# Variants of a minibinder against a HIT domain-containing protein

The binder covers a strand near the N-terminus of its target, a HIT domain-containing protein from Pseudomonadota, together with neighbouring loops and one face of the C-terminal helix. All structures and binding outcomes here are predicted; none has been measured.

Target sequence: MFKLHKKLLKTTHSVANLNLCTARLMDNAKFPWLILIPKRKNVKQILDLNKKDQIKLMEEIDYCSRVMKKAFGAFNLNVEKIGNIIPQLHIHIIARKKKDSSWPLSVWVVKGKPYKKTHLSETIKKIQKLI

Starting binder, 94 residues: MIEEILKRMREKKKKGEHVEVNVFSDEIDLTLASLEDGIDFALRDKEKGKPYNLFLPDGVEEENYSPEAKEAIEIVREYLKENPEIFEEIREKA

Structure prediction before any mutation:
Amino acid sequence: MFKLHKKLLKTTHSVANLNLCTARLMDNAKFPWLILIPKRKNVKQILDLNKKDQIKLMEEIDYCSRVMKKAFGAFNLNVEKIGNIIPQLHIHIIARKKKDSSWPLSVWVVKGKPYKKTHLSETIKKIQKLI
Amino acid sequence: MIEEILKRMREKKKKGEHVEVNVFSDEIDLTLASLEDGIDFALRDKEKGKPYNLFLPDGVEEENYSPEAKEAIEIVREYLKENPEIFEEIREKA
């Protein structure tokens, strides 16, 4: 049975359950930052998904990218698969603006800032309204 | 069953604890997560294909929930009746 990796649970907040992916918000208030995790056992790389699921993944990346752009605005979206520390497949979708904390560098070069409770609730609800 | 889960989550929330419960099965995907002013209720019913992204405010009784929320709660109630081992697992986490 599919289960979320413990480190993903600790560092993110639930947002929505899509057809293939569960969508979560990274606990970093400096960037609007969604994570998509395919609900499949033993999947670490995109290549571990069958072809049908790879297509579904791309469709959900496109869908959530449009949601994030509408919810927060974005000059650019960073869509990233990294996986060097947490092996469970997860795709980052990060709404970037020219005035954000690290433009034009990656979000990974700055220290994160946890959401405060009210800001967290507002951010989650803002994304959920568009899904 | 689902009423007990929600009650336990609200009790822990009053103590300042965050609680998240996930069920990812062949029949449903369910996430319940405490937020400042209520419980986030995310359900995907895989048979009907219908998603529910609902917020259950604190201090509101079930009879006063929206029809959509009542429908989603009933789906979960029936699922947990059919899957008592899963009910016990998420009850312990709640």
């Amino acid at each position: 049975m599919f289960k979320l990796h413990k480190k993903l649970l600790k560092t993110t907040h639930s947002v929505a359950n899509l057809n293939l992916c569960t969508a979560r918000l990274m606990d970093n208030a400096k960037f609007p930052w969604l994570i998509l995790i395919p609900k499949r056992k033993n999947v670490k790389q995109i290549l571990d998904l069958n072809k049908k699921d790879q297509i579904k993944l791309m469709e959900e990346i496109d869908y959530c990218s449009r949601v994030m752009k509408k919810a927060f605005g974005a000059f650019n979206l960073n869509v990233e698969k990294i996986g060097n520390i947490i092996p469970q497949l997860h795709i980052h979708i990060i709404a970037r603006k020219k005035k954000d904390s690290s433009w034009p560098l990656s979000v990974w070069v700055v220290k994160g800032k946890p959401y405060k409770k009210t800001h967290l609730s507002e951010t989650i609800k803002k994304i959920q309204k568009l899904i | 069953m689902i009423e007990e889960i929600l009650k336990r989550m609200r009790e822990k929330k009053k103590k300042g604890e965050h609680v998240e419960v996930n069920v990812f099965s062949d029949e449903i995907d369910l996430t319940l997560a405490s937020l400042e002013d209520g419980i986030d209720f995310a359900l995907r019913d895989k048979e009907k294909g219908k998603p529910y992204n609902l917020f259950l405010p604190d201090g509101v009784e079930e009879e006063n929930y929206s029809p959509e929320a009542k429908e989603a709660i009933e789906i979960v109630r029936e699922y947990l009746k059919e899957n008592p081992e899963i009910f016990e697992e998420i009850r312990e986490k709640a």

Each candidate is made from, and compared with, the best design so far, called the parent. Changes are always to binder residues.

(1) Phenylalanine 24 goes to tyrosine and glutamate 36 to asparagine. Phe24 rests against target Phe2, Leu4, Thr22 and Lys39, and Glu36 hydrogen-bonds to target Thr118. The candidate is about as likely to bind, by the model, and the parent stays. Tyr24 keeps all those partners but Thr22, while Asn36 loses the hydrogen bond, suggesting that neither lost contact is decisive.

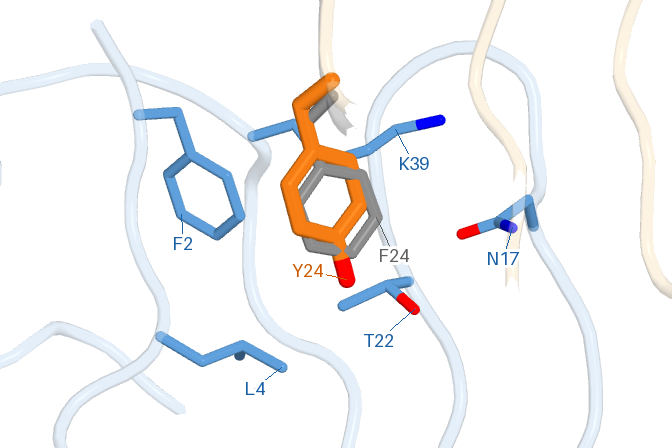
Phenylalanine 24 to tyrosine near target Phe2, Leu4 and Lys39, with the old side chain gray, the new one orange and target residues blue. Only one of the repeated predictions is pictured each time, with dashes for its possible hydrogen bonds; only those that persist from model to model count as bonds in the text.

(2) Aspartate 37 goes to valine and arginine 44 to serine. Asp37 only grazes target Lys125, whereas Arg44 hydrogen-bonds to the target backbone at Asn17 and Leu18 and lies against Leu18 and Asn19. The result is a far poorer predicted binder, with no reliable placement on the target. Serine is probably too short to replace arginine, though the valine may also contribute.

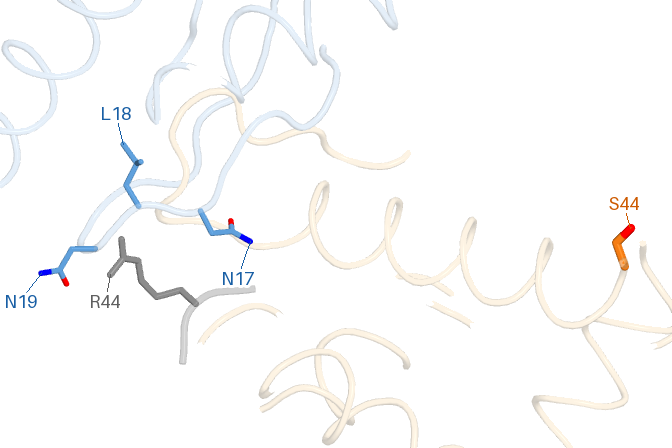
Arginine 44 to serine, overlaid on the parent's pose, with target Asn17, Leu18 and Asn19.

(3) Alanine 33, which brushes target Ser14 from the binder's second strand, goes to glutamate. By the model, this candidate is far more likely to bind, and it becomes the parent. Glu33 lies against target His13 and hydrogen-bonds to it and to the Ser14 backbone, while binder Thr31 gains a bond to Ser14. The longer, polar side chain appears to reach partners that a methyl group cannot.

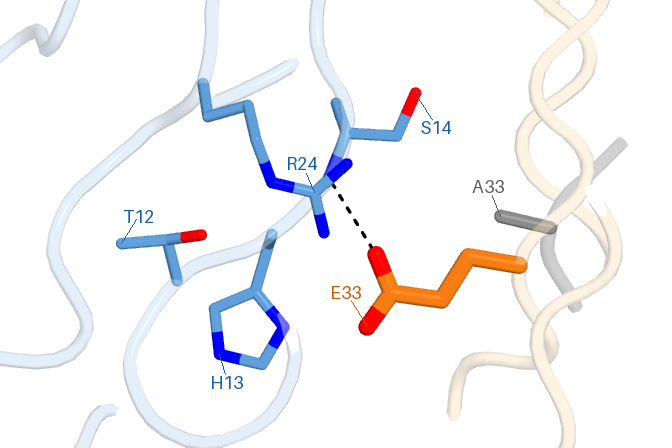
Alanine 33 to glutamate, with target His13, Ser14 and Arg24.

(4) Leucine 54, on the fourth strand and in faint contact with target Gln128, goes to tyrosine. Predicted binding is far poorer. Tyr54 is equally peripheral, and binder Thr31 still touches target Ser14 but loses its hydrogen bond there. These small shifts do not explain so large a drop.

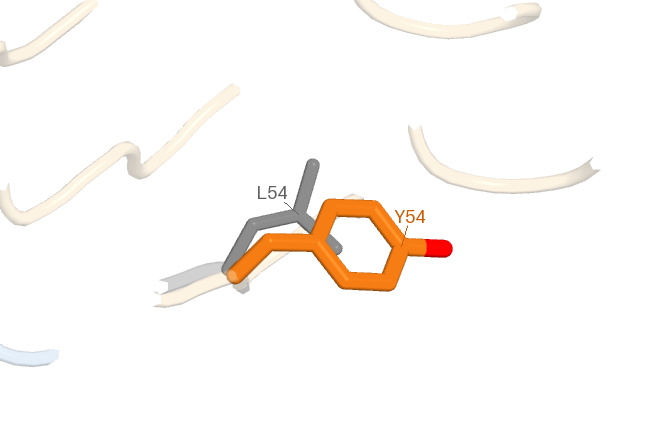
Leucine 54 to tyrosine, with no target residue close enough to draw.

(5) Glutamate 36 goes to lysine and leucine 54 to alanine. Glu36, in a loop, leans on target Lys117 and bonds to its backbone; Leu54 skims target Gln128. The model finds this candidate far less likely to bind and cannot place it with confidence. Repulsion from Lys117 and weaker support for the binder's fold are both possible causes.

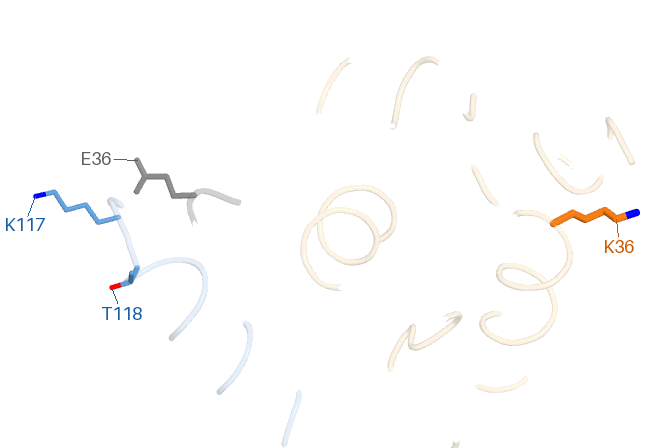
Glutamate 36 to lysine, overlaid on the parent's pose, with target Lys117 and Thr118.

(6) On the third strand, leucine 43 goes to valine and arginine 44 to lysine. Leu43 hardly meets target Asn17, while Arg44 spans target Asn17, Leu18 and Asn19. This is a far poorer predicted binder. Val43 remains marginal and Lys44 reaches only Asn19. Reduced coverage of that stretch may be responsible, although the two changes are not separated.

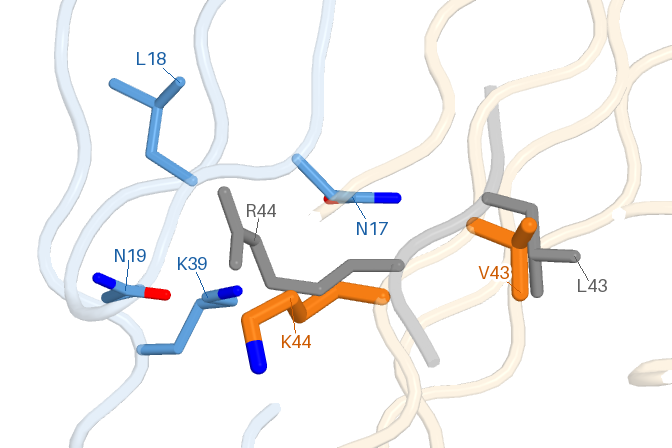
Arginine 44 to lysine and leucine 43 to valine, with target Asn17, Leu18 and Asn19.

(7) Glutamate 33, hydrogen-bonded to target His13 and the Ser14 backbone, goes to leucine. Binding becomes far less likely, by the model. Leu33 makes only glancing contact with target His13, Ser14 and Ile124. Leucine offers similar bulk but no side-chain hydrogen bonds, so the carboxylate seems to be what counts.

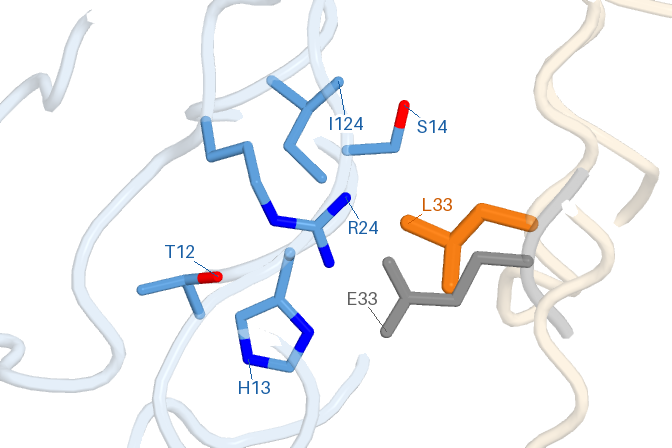
Glutamate 33 to leucine, with target His13, Ser14 and Ile124.

(8) Threonine 31 goes to isoleucine and glutamate 33 to arginine. Thr31 hydrogen-bonds to target Ser14 and Asn17, and Glu33 to target His13 and Ser14. The pair gives a far poorer predicted binder whose position is uncertain. Losing both hydroxyl and carboxylate plausibly dismantles the polar network along the target strand.

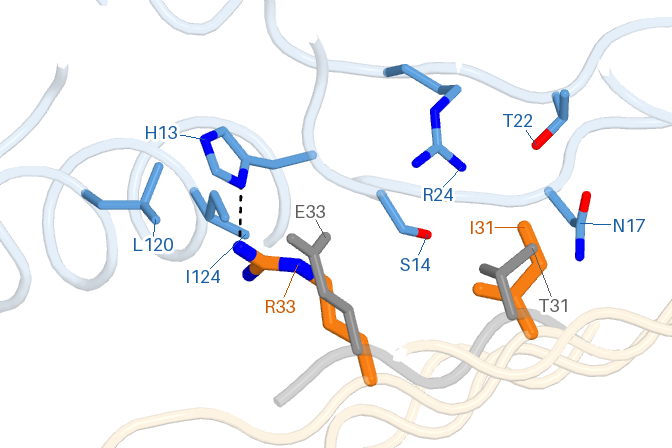
Glutamate 33 to arginine and threonine 31 to isoleucine, with target His13, Ser14, Asn17 and Arg24.

(9) Aspartate 29, on the second strand, goes to lysine. Asp29 touches target Asn17 and forms a salt bridge with target Lys39. The candidate is far less likely to bind, by the model, and no dependable complex emerges. Charge reversal probably turns attraction to Lys39 into repulsion.

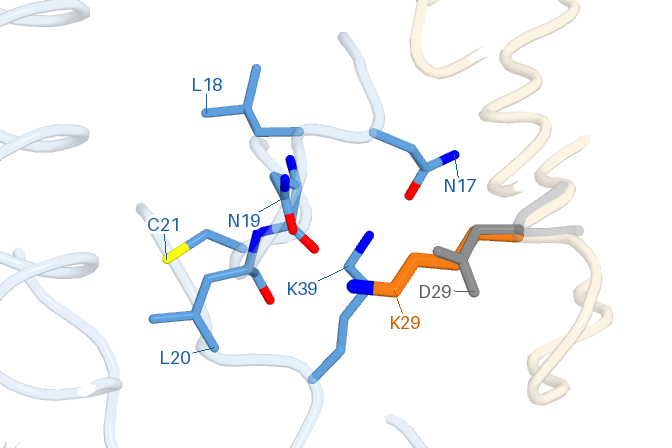
Aspartate 29 to lysine, overlaid on the parent's pose, with target Asn17 and Lys39.

(10) Aspartate 40 goes to glycine and glutamate 61 to aspartate. Asp40, on the third strand, touches target Ser14 and hydrogen-bonds to target Gln128; Glu61, in a loop, has no lasting target contact. The outcome is a poorer predicted binder. Neither new residue engages the target steadily, and gains elsewhere, including a salt bridge from binder Asp37 to target Lys125, do not compensate. The missing side chain at 40 is the likelier cause, but is not tested alone.

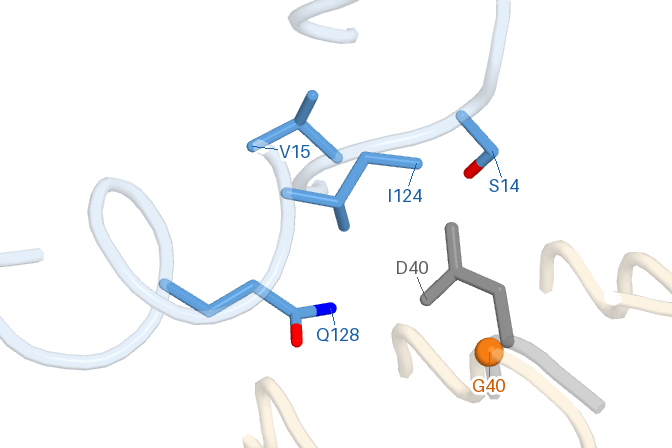
Aspartate 40 to glycine, with target Ser14 and Gln128.

(11) Glutamate 36 goes to aspartate and arginine 44 to lysine. Glu36 bonds to the backbone of target Lys117, and Arg44 covers target Asn17 through Asn19. The model rates binding far less likely. Asp36 forms a salt bridge with Lys117 and Lys44 a hydrogen bond with Asn19, but Leu18 is left uncovered, as in candidate 6. That shared loss suggests that shape matters more than positive charge at 44.

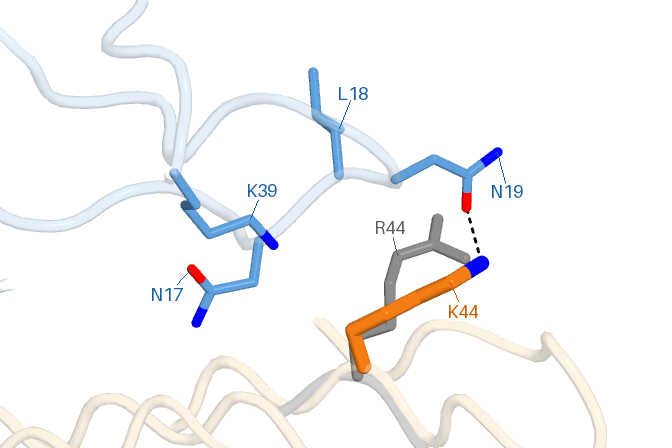
Arginine 44 to lysine, with target Asn17, Leu18 and Asn19.

(12) Proline 51, on the fourth strand and just within reach of target Asn17, goes to tyrosine. A far poorer predicted binder results, without a trustworthy docking position. The contacts offer no explanation; proline may help shape the strand, or tyrosine may not fit.

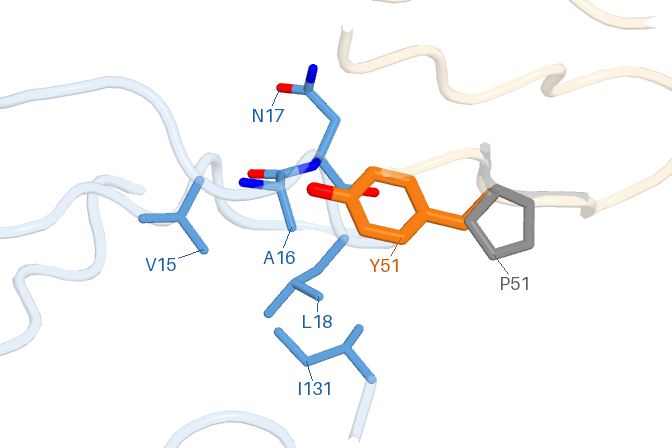
Proline 51 to tyrosine, overlaid on the parent's pose, with target Ala16, Asn17 and Leu18.

(13) Aspartate 29, the salt-bridge partner of target Lys39, goes to glutamine. By the model, the candidate is far less likely to bind, and its placement is unresolved. Since a neutral replacement also fares badly, the short, negatively charged side chain itself appears important.

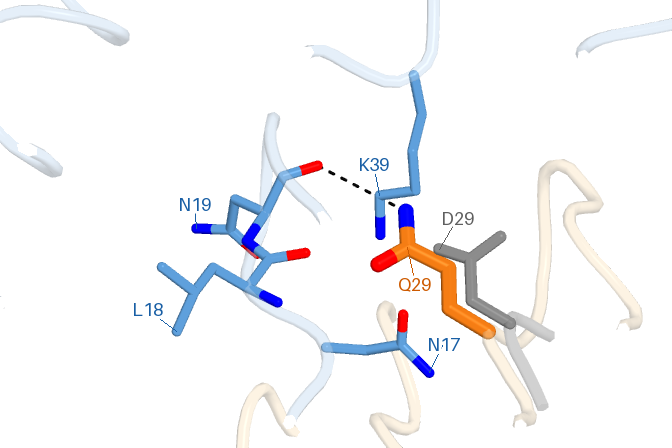
Aspartate 29 to glutamine, with target Asn17 and Lys39.

(14) Arginine 44 goes to tyrosine and proline 57 to glutamate. Arg44 lies across target Asn17, Leu18 and Asn19, while Pro57, on the fourth strand, makes no consistent target contact. This candidate is a better predicted binder, and both changes carry forward. Tyr44 covers the same stretch and hydrogen-bonds to Asn19, Glu57 forms a salt bridge with target Lys125, and binder Asn53 bonds to the Asn17 backbone. A flat ring may substitute well for arginine's flat guanidinium group, but either change could supply the gain.

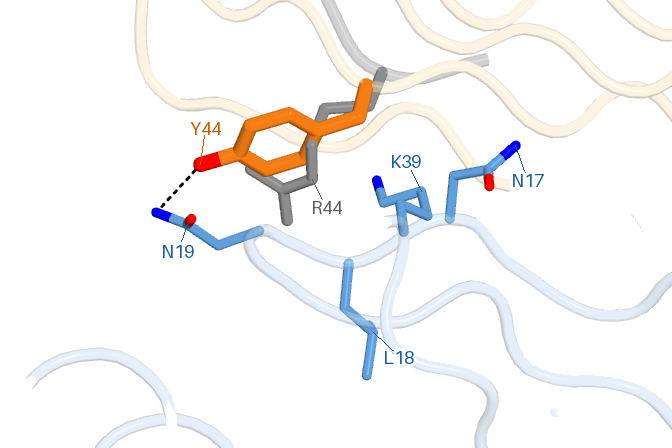
Arginine 44 to tyrosine, with target Asn17, Leu18 and Asn19.

(15) Aspartate 37 and alanine 42 both go to glutamate. Asp37 hydrogen-bonds to target Ser121 and pairs with target Lys125; Ala42 sits against target Ala16 and bonds through its backbone to target Asn17. Predicted binding is far poorer. Glu42 adds contacts along target Ser14, Val15 and Ala16, but Glu37 disengages and binder Glu57 loses its salt bridge. Those losses, or the cost of burying a charge at 42, may outweigh the added bonds.

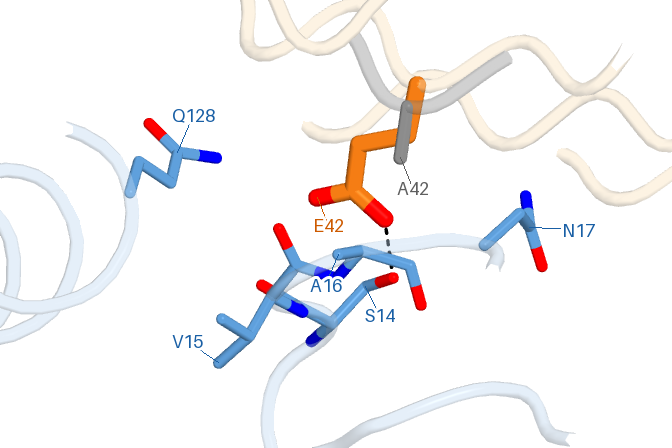
Alanine 42 to glutamate, with target Ser14, Val15, Ala16 and Asn17.

(16) Glutamate 36 goes to proline and aspartate 40 to serine. Glu36 rests on target Lys117, and Asp40 touches target Ser14 and bonds to target Gln128. The candidate is more likely to bind, by the model, and replaces the parent. Pro36 keeps the Lys117 contact, and Ser40 hydrogen-bonds to both Gln128 and the Ser14 backbone. Binder Leu35 now meets target Ile124, and the backbone of binder Phe55 bonds to Gln128. Proline may stiffen the loop while serine links the target's strand and helix; their separate contributions are unknown.

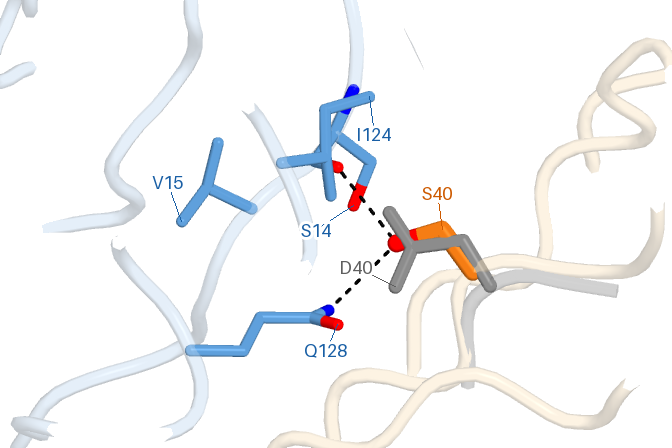
Aspartate 40 to serine, with target Ser14 and Gln128.

Candidate 16 is the best design overall and a far better predicted binder than the start, with a confidently modelled interface. It carries alanine 33 to glutamate, glutamate 36 to proline, aspartate 40 to serine, arginine 44 to tyrosine and proline 57 to glutamate.

Final binder: MIEEILKRMREKKKKGEHVEVNVFSDEIDLTLESLPDGISFALYDKEKGKPYNLFLEDGVEEENYSPEAKEAIEIVREYLKENPEIFEEIREKA

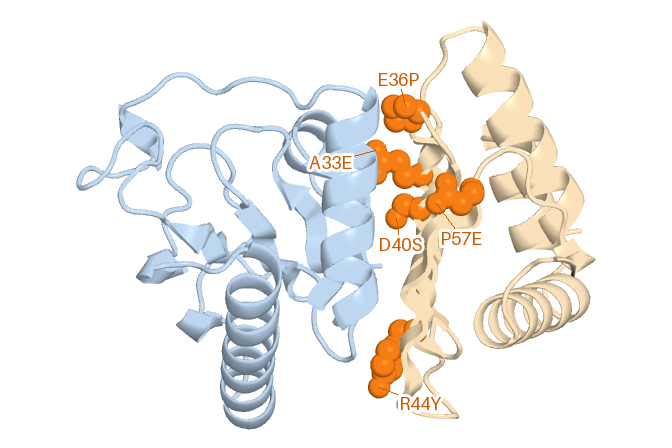
The final complex, with the target pale blue, the binder pale orange and side chains that differ from the start as orange spheres.

The predictions favor a binder that lines the target strand with hydrogen-bonding groups and meets nearby lysines with acids. Single changes give the clearest support to binder Glu33, facing target His13 and Ser14, and binder Asp29, facing target Lys39. Paired changes suggest, less firmly, small hydroxyl side chains at binder positions 31 and 40, alanine at 42, a large flat side chain at 44 that reaches target Leu18, proline at 36, and an acid at 57 for target Lys125. At binder position 24, phenylalanine or tyrosine appears to serve near target Phe2.

The predictions disfavor removing the acid at binder position 29 or 33, or placing tyrosine at 51 or 54, even though those two sites scarcely meet the target. Lysine at 36, valine or glutamate at 37, glycine at 40, glutamate at 42, and serine or lysine at 44 are also suspect, although each appears only alongside another change.